# Reshaping a nanobody against RelE

The starting design is a nanobody directed at the bacterial addiction module toxin RelE.

Target sequence: MRLRIKKSAKKELLSIDADDAFFAVIRVILALAEEPRPRGYDKVEGREGHFRVWAGRDYRVIYSIDTENREVIIEGVRKKDKKTYK

Starting nanobody: QVQLQESGGGLVQAGGSLRLSCTTSGFTFSLYVLSWFRQAPGEEREFVGEIDGFVGSTRYADSVKGRFTISRDNAKNTFYLQMNSLKTEDTAVYYCARRPVGTRRSTRPSNYDPWGQGTQVTVSS

Computed backbone of the complex, before any changes:
Amino acid sequence: MRLRIKKSAKKELLSIDADDAFFAVIRVILALAEEPRPRGYDKVEGREGHFRVWAGRDYRVIYSIDTENREVIIEGVRKKDKKTYK
Amino acid sequence: QVQLQESGGGLVQAGGSLRLSCTTSGFTFSLYVLSWFRQAPGEEREFVGEIDGFVGSTRYADSVKGRFTISRDNAKNTFYLQMNSLKTEDTAVYYCARRPVGTRRSTRPSNYDPWGQGTQVTVSS
């Protein structure tokens, strides 16, 4: 499938300062183009057609699948910790 | 279309060595972590070890550390399990499997897809 990244998600991706985390997130994003529903994916509750996967130790990738256009759309790249967990 | 296939299993005497191969196709090898598991009769699948398809770093279960080595050939989309100093308790069906890099609990079998069909390793005393 083709990849598209929303402007806000791109900013979040580029804000990752640890190189190993950055590359882990990049590899997860690229893998979603090959398999958009990998082992360990979750549906985002209350948001139809939205999914999330772990990326590295501390990050999640939020994405949607546009089946009509054969695209995976990266909606967000979020660090999970106690202060940012809502 | 995504496939993993093990080869190189067989019968070997205790103290001997054996090399398994896992040939992969239908996915970008360097985006994933590639792993070996084993299953003895009546047991659950047990993690043996893994290699990161991009950086090449390895990790092993304590029961095989120092005896088993995982390596890769990215050009052939193949990774290997070199088993030395084999023991009768190493007797099992050996499986290769793939997981995403981001999988939180990497040693649980539920994190892996797809799996190979398995190759029998029998270590005789």
């Amino acid at each position: 499938m083709r990849l598209r990244i929303k402007k806000s998600a791109k900013k979040e991706l580029l804000s990752i300062d640890a190189d190993d985390a950055f590359f882990a997130v990049i590899r997860v994003i690229l893998a979603l183009a090959e398999e958009p529903r990998p082992r360990g994916y979750d549906k985002v509750e209350g948001r139809e057609g939205h999914f999330r996967v772990w990326a590295g130790r501390d990050y999640r990738v939020i994405y949607s699948i546009d089946t009509e256009n054969r695209e995976v759309i990266i909606e967000g790249v979020r660090k999970k910790d106690k202060k940012t967990y809502k | 279309q995504v496939q993993l296939q093990e080869s190189g299993g067989g019968l070997v005497q205790a103290g001997g060595s054996l090399r398994l191969s896992c040939t992969t196709s239908g996915f970008t090898f360097s985006l994933y972590v590639l792993s070996w598991f084993r299953q003895a009769p009546g047991e659950e699948r047990e993690f043996v070890g893994e290699i990161d398809g991009f950086v090449g770093s390895t990790r092993y279960a304590d029961s095989v550390k120092g005896r088993f080595t995982i390596s890769r050939d990215n050009a052939k989309n193949t990774f290997y399990l070199q088993m030395n100093s084999l023991k009768t308790e190493d007797t099992a069906v050996y499986y290769c499997a793939r997981r995403p890099v981001g999988t939180r609990r990497s040693t649980r079998p539920s994190n892996y897809d797809p799996w190979g069909q398995g190759t029998q390793v029998t270590v005789s005393s």

Numbering runs sequentially along each chain and follows no antibody scheme. All structures and outcomes here come from computation, and none from measurement.

The nanobody sits against a target helix. In CDR1, T28 and Y32 hydrogen-bond to target E34, while L31 rests on target R27, L30 and A31. CDR2 meets target R27 through a D52 salt bridge and F54 packing. In CDR3, V101 lies against target A24 and R27, R104 leans on target W54, and D113 forms a salt bridge with target R39. Each design modifies the best so far, called the incumbent.

## Design 1

Problem: What follows from swapping S to Y at position 30 and N to W at position 111?

Solution: Predicted binding is essentially unchanged, and the incumbent stays. Y30 keeps the backbone hydrogen bond to target R27. W111 trades a faint touch on target R39 for packing against G40, without evident benefit.

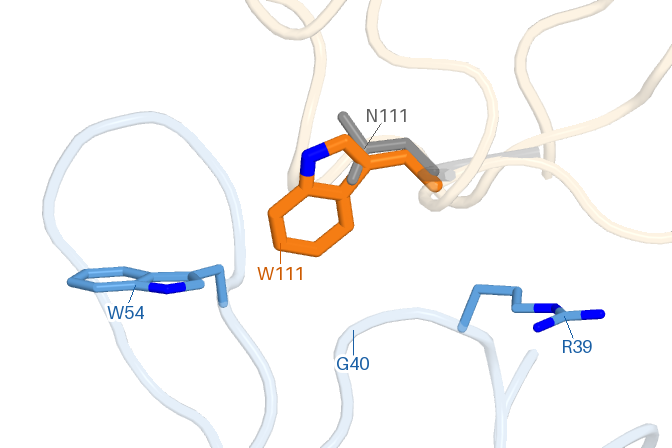
N to W at position 111, with the old side chain gray, the new one orange, and target R39, G40 and W54 blue. The close-ups each come from a single predicted structure, whose polar contacts are dashed; some don't hold up in repeat predictions, and the text doesn't count them.

## Design 2

Problem: How do Y to M at position 32 and R to F at position 104 fare?

Solution: The design badly underperforms in silico. Y32 had engaged target R27, A31 and E34, and R104 target W54. The variant cannot be placed reliably, and neither swap can be blamed alone.

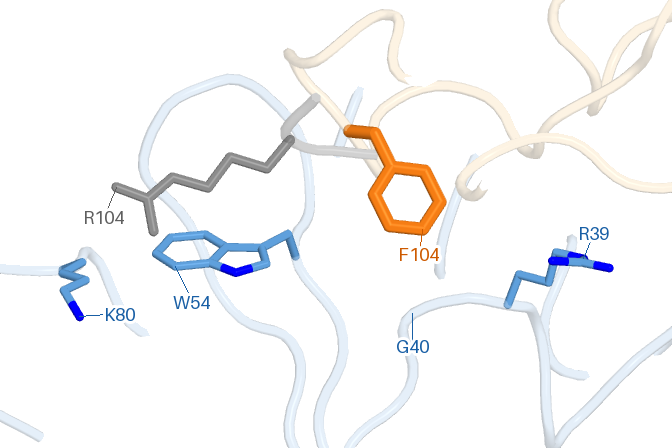
R to F at position 104, with target R39, G40, W54 and K80.

## Design 3

Problem: What does Y to N at position 32 do alone?

Solution: It is predicted to diminish binding. Asparagine only grazes target R27 and E34, losing tyrosine's hydrogen bonds and its packing against target A31. New contacts, including a salt bridge from binder R98 to target E35, apparently cannot compensate.

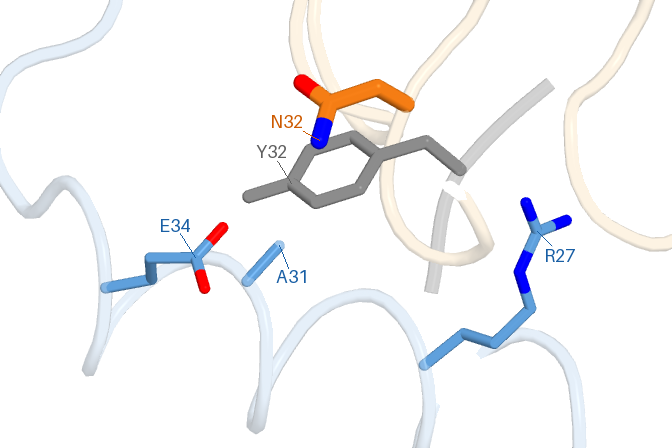
Y to N at position 32, with target R27, A31 and E34.

## Design 4

Problem: What comes of F to Y at position 27, S to T at 30, L to I at 31 and D to T at 52?

Solution: These swaps are predicted to diminish binding sharply. No dependable pose emerges. Neutral threonine cannot reproduce D52's salt bridge to target R27, and isoleucine may fit the helix differently, but the cause is not isolated.

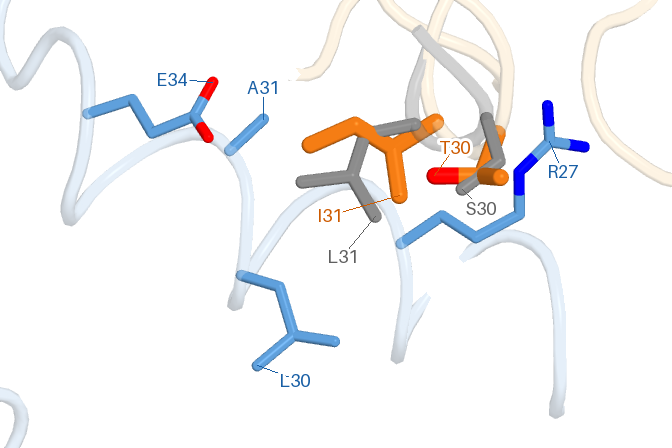
L to I at position 31 and S to T at 30, laid onto the earlier pose, with target R27, L30, A31 and E34.

## Design 5

Problem: What about Y to G at position 32 with R to D at position 108?

Solution: This design outperforms the incumbent in silico and replaces it. Glycine gives up tyrosine's contacts, merely brushing target R27. The pose shifts, bringing binder V33 against target R27 and binder F54 against target F23 and I26. Position 108 has no stable contact before or after. Either repacking or charge reversal could be responsible.

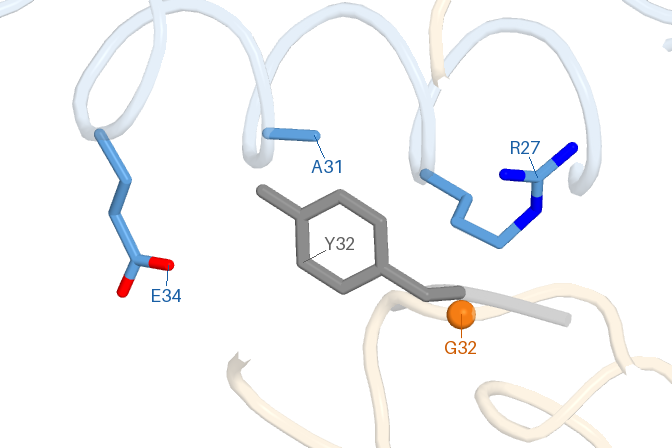
Y to G at position 32, with target R27, A31 and E34.

## Design 6

Problem: How do G to Y at position 32, P to S at 100, T to G at 103 and R to G at 105 fare?

Solution: Together they are predicted to boost binding, and all carry forward. The pose shifts, and Y32 regains target R27 and A31, while S100 gives up proline's packing against target R39. G103 takes over from R105 a backbone hydrogen bond with target G56. Removing R105 may also relieve repulsion from target R57, though credit cannot be divided.

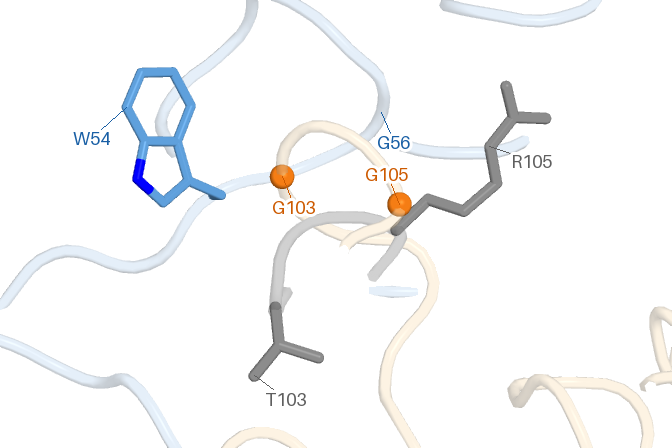
T to G at position 103 and R to G at 105, with the old binder laid onto the new pose beside target W54 and G56.

## Design 7

Problem: What is the effect of V to G at position 55?

Solution: The design underperforms heavily in silico. Neither residue holds a target contact, so the cause is unclear. Glycine might loosen CDR2, since neighbouring F54 leaves target F23.

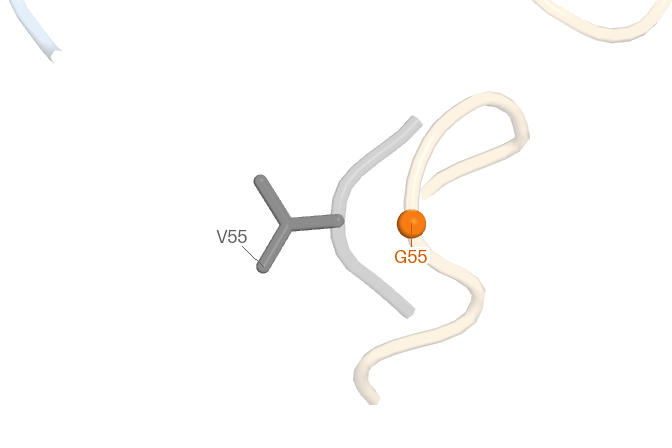
V to G at position 55, with no target residue close enough to draw.

## Design 8

Problem: What follows from G to R at position 103 and D to N at position 113?

Solution: The pair is predicted to diminish binding. R103 rests on target W54, but both it and V101 lose their backbone bonds with target G56. Uncharged N113 stays against target R39 without the salt bridge. Either loss could matter.

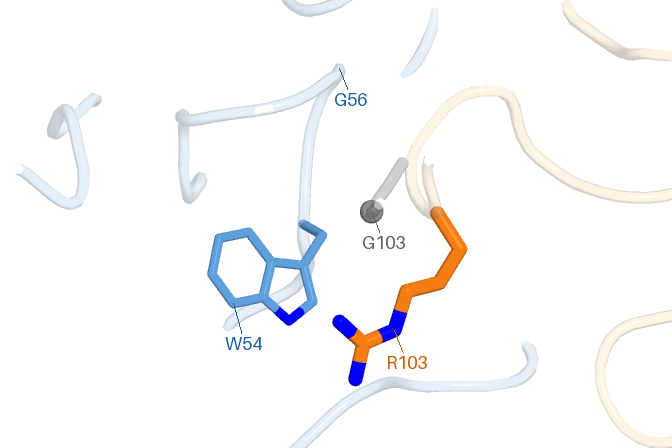
G to R at position 103, with target W54 and G56.

## Design 9

Problem: How does S to D at position 110 fare?

Solution: It roughly ties in silico and is not kept. Both residues only skim target R39, so the added charge probably sits too peripherally to help.

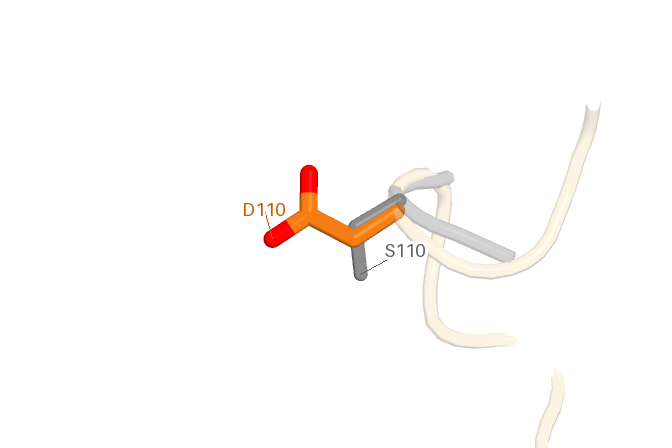
S to D at position 110, with no target residue in drawing range.

## Design 10

Problem: What comes of R to H at position 98, G to S at 103, S to E at 110 and D to Q at 113?

Solution: In silico, the combination underperforms. H98 loses a faint contact with target E35, S103 lacks the backbone bond with target G56, and E110 remains peripheral. Q113 hydrogen-bonds to target R39, possibly a poor substitute for the salt bridge.

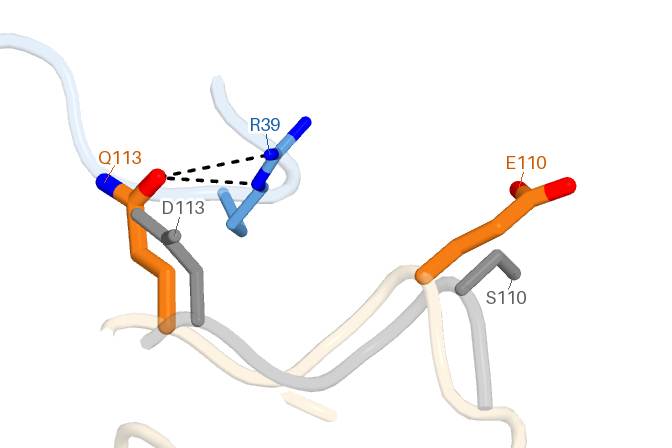
D to Q at position 113 and S to E at 110, with target R39.

## Design 11

Problem: What does L to Y at position 34 do?

Solution: It is predicted to boost binding, giving a new incumbent. Neither side chain steadily touches the target, and binder F54 loses its packing with target F23. The contacts do not explain the gain.

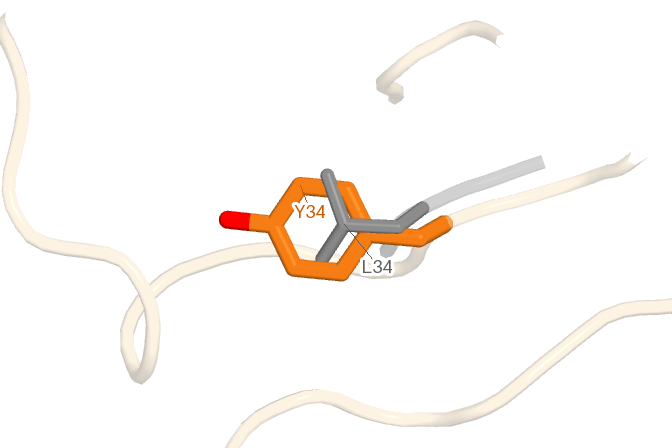
L to Y at position 34, with no target residue near enough to show.

## Design 12

Problem: How do L to I at position 31, Y to W at 32, V to S at 101 and D to L at 113 fare?

Solution: The design underperforms by a wide margin in silico. In a shifted pose, I31 and W32 lose target R27, small polar S101 gives up packing against target A24 and R27, and L113 cannot pair with target R39's charge. The damage may be cumulative.

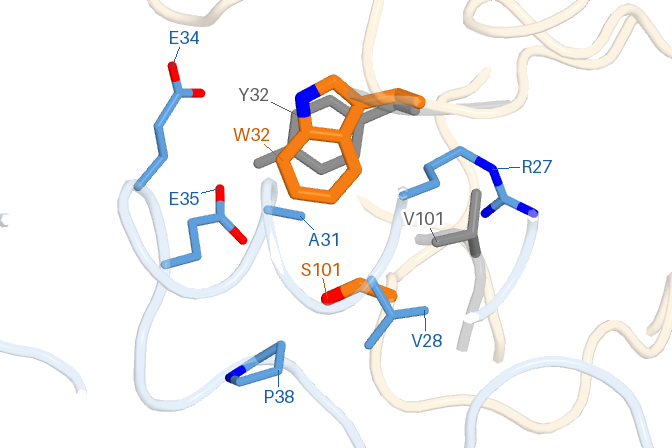
V to S at position 101 and Y to W at 32, with the old binder laid onto the new pose beside target R27, V28, A31, E34, E35 and P38.

## Design 13

Problem: What about V to T at position 33 with R to S at position 104?

Solution: They are predicted to diminish binding greatly. T33, like valine, only grazes target R27, while short S104 loses arginine's packing against target R57. Binder V101 also slides from target A24 and R27 to A31 and P38, suggesting a displaced CDR3.

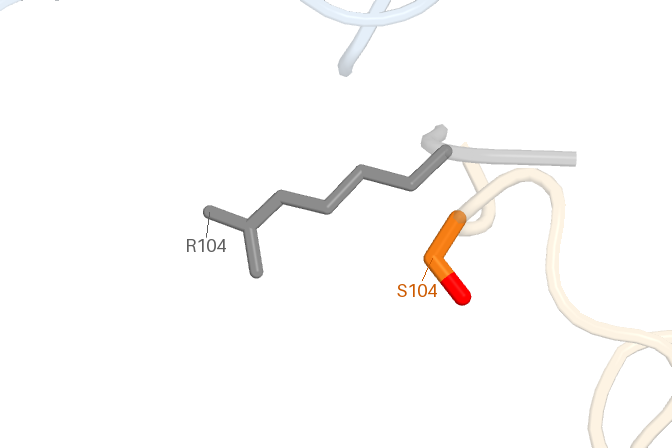
R to S at position 104, with the old binder laid onto the new pose and no target residue in drawing range.

## Design 14

Problem: What is the effect of Y to L at position 112?

Solution: This swap underperforms in silico. Leucine loses only a glancing contact with target R39, but binder V101 again leaves target A24 and R27. The aromatic ring may therefore help position CDR3.

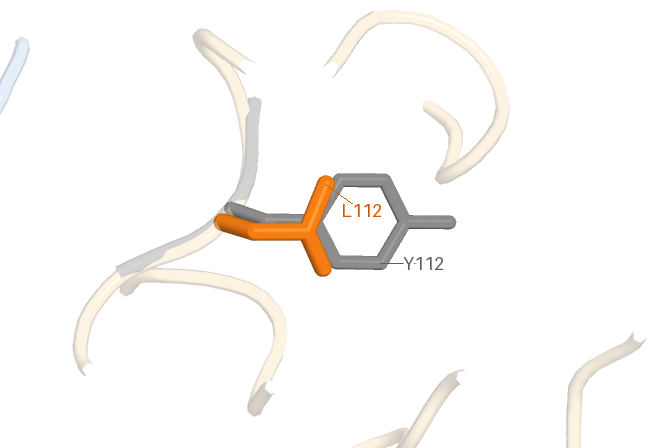
Y to L at position 112, with no target residue close enough to draw.

## Design 15

Problem: How does V to F at position 101 fare?

Solution: It is predicted to diminish binding severely. Phenylalanine keeps valine's contacts with target A24, R27 and G56, but binder G103 loses its backbone bond with target G56. The larger ring may crowd the loop.

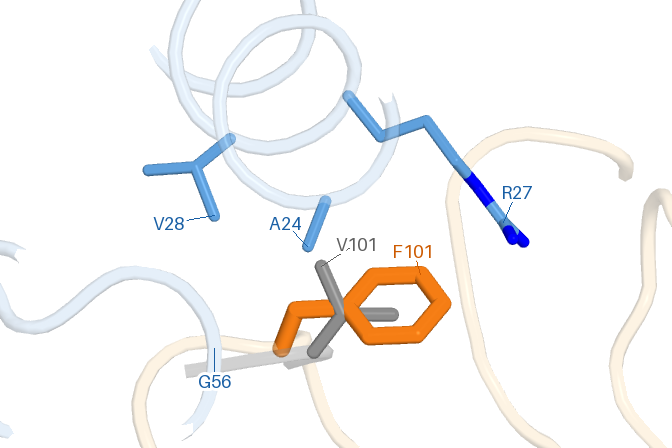
V to F at position 101, with target A24, R27, V28 and G56.

## Design 16

Problem: What follows from T to N at position 28, V to G at 33, V to M at 101 and G to L at 103?

Solution: In silico, the design underperforms drastically. The pose shifts, and N28 loses threonine's hydrogen bonds to target E34, while G33 still just brushes target R27. M101 and L103 both leave target G56 and meet target G40, perhaps because they are too bulky for the earlier arrangement.

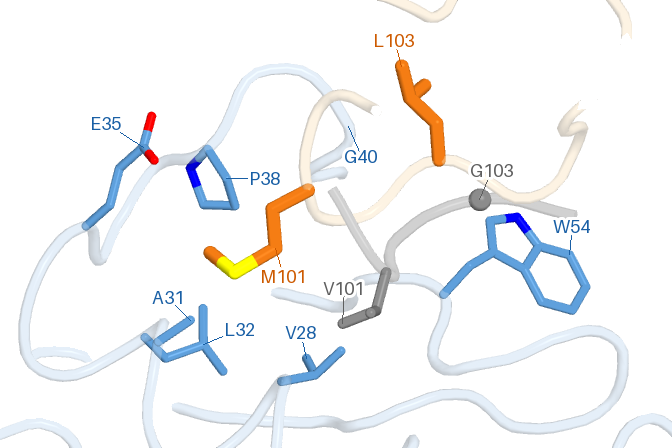
V to M at position 101 and G to L at 103, with the old binder laid onto the new pose beside target residues including A31, P38 and G40.

## What this target wants

Design 11 is the overall best and far outperforms the start in silico. It carries Y34, S100, G103, G105 and D108, with Y32 restored.

Final nanobody: QVQLQESGGGLVQAGGSLRLSCTTSGFTFSLYVYSWFRQAPGEEREFVGEIDGFVGSTRYADSVKGRFTISRDNAKNTFYLQMNSLKTEDTAVYYCARRSVGGRGSTDPSNYDPWGQGTQVTVSS

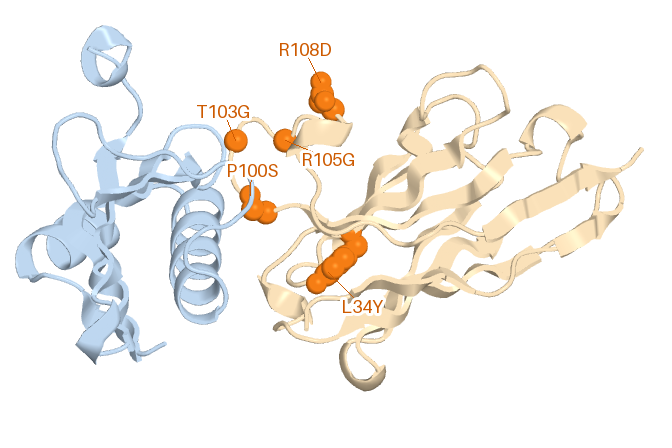
The final complex, with the target pale blue, the binder pale orange and side chains that differ from the start as orange spheres.

The final interface is confidently modelled. Along the target helix, the predictions favor a hydrogen-bonding threonine at binder position 28 for target E34, hydrophobic L31 and F54, and acidic D52 opposite target R27, though these were never varied alone. At position 32 they prefer tyrosine to asparagine, while glycine is tolerated alongside D108 in a shifted pose.

In CDR3, they favor compact, hydrophobic V101 against target A24 and R27, with V101 and G103 bonding to the backbone of target G56. Long R104 lies against target R57, basic R98 pairs with target E35, and acidic D113 pairs with target R39. Away from firm contact, they prefer binder Y34, V55 and Y112.

The predictions argue against phenylalanine at 101, glycine at 55 and leucine at 112. Less certainly, because those swaps came in groups, they also disfavor adding a side chain at 103, replacing R104 or neutralizing D113.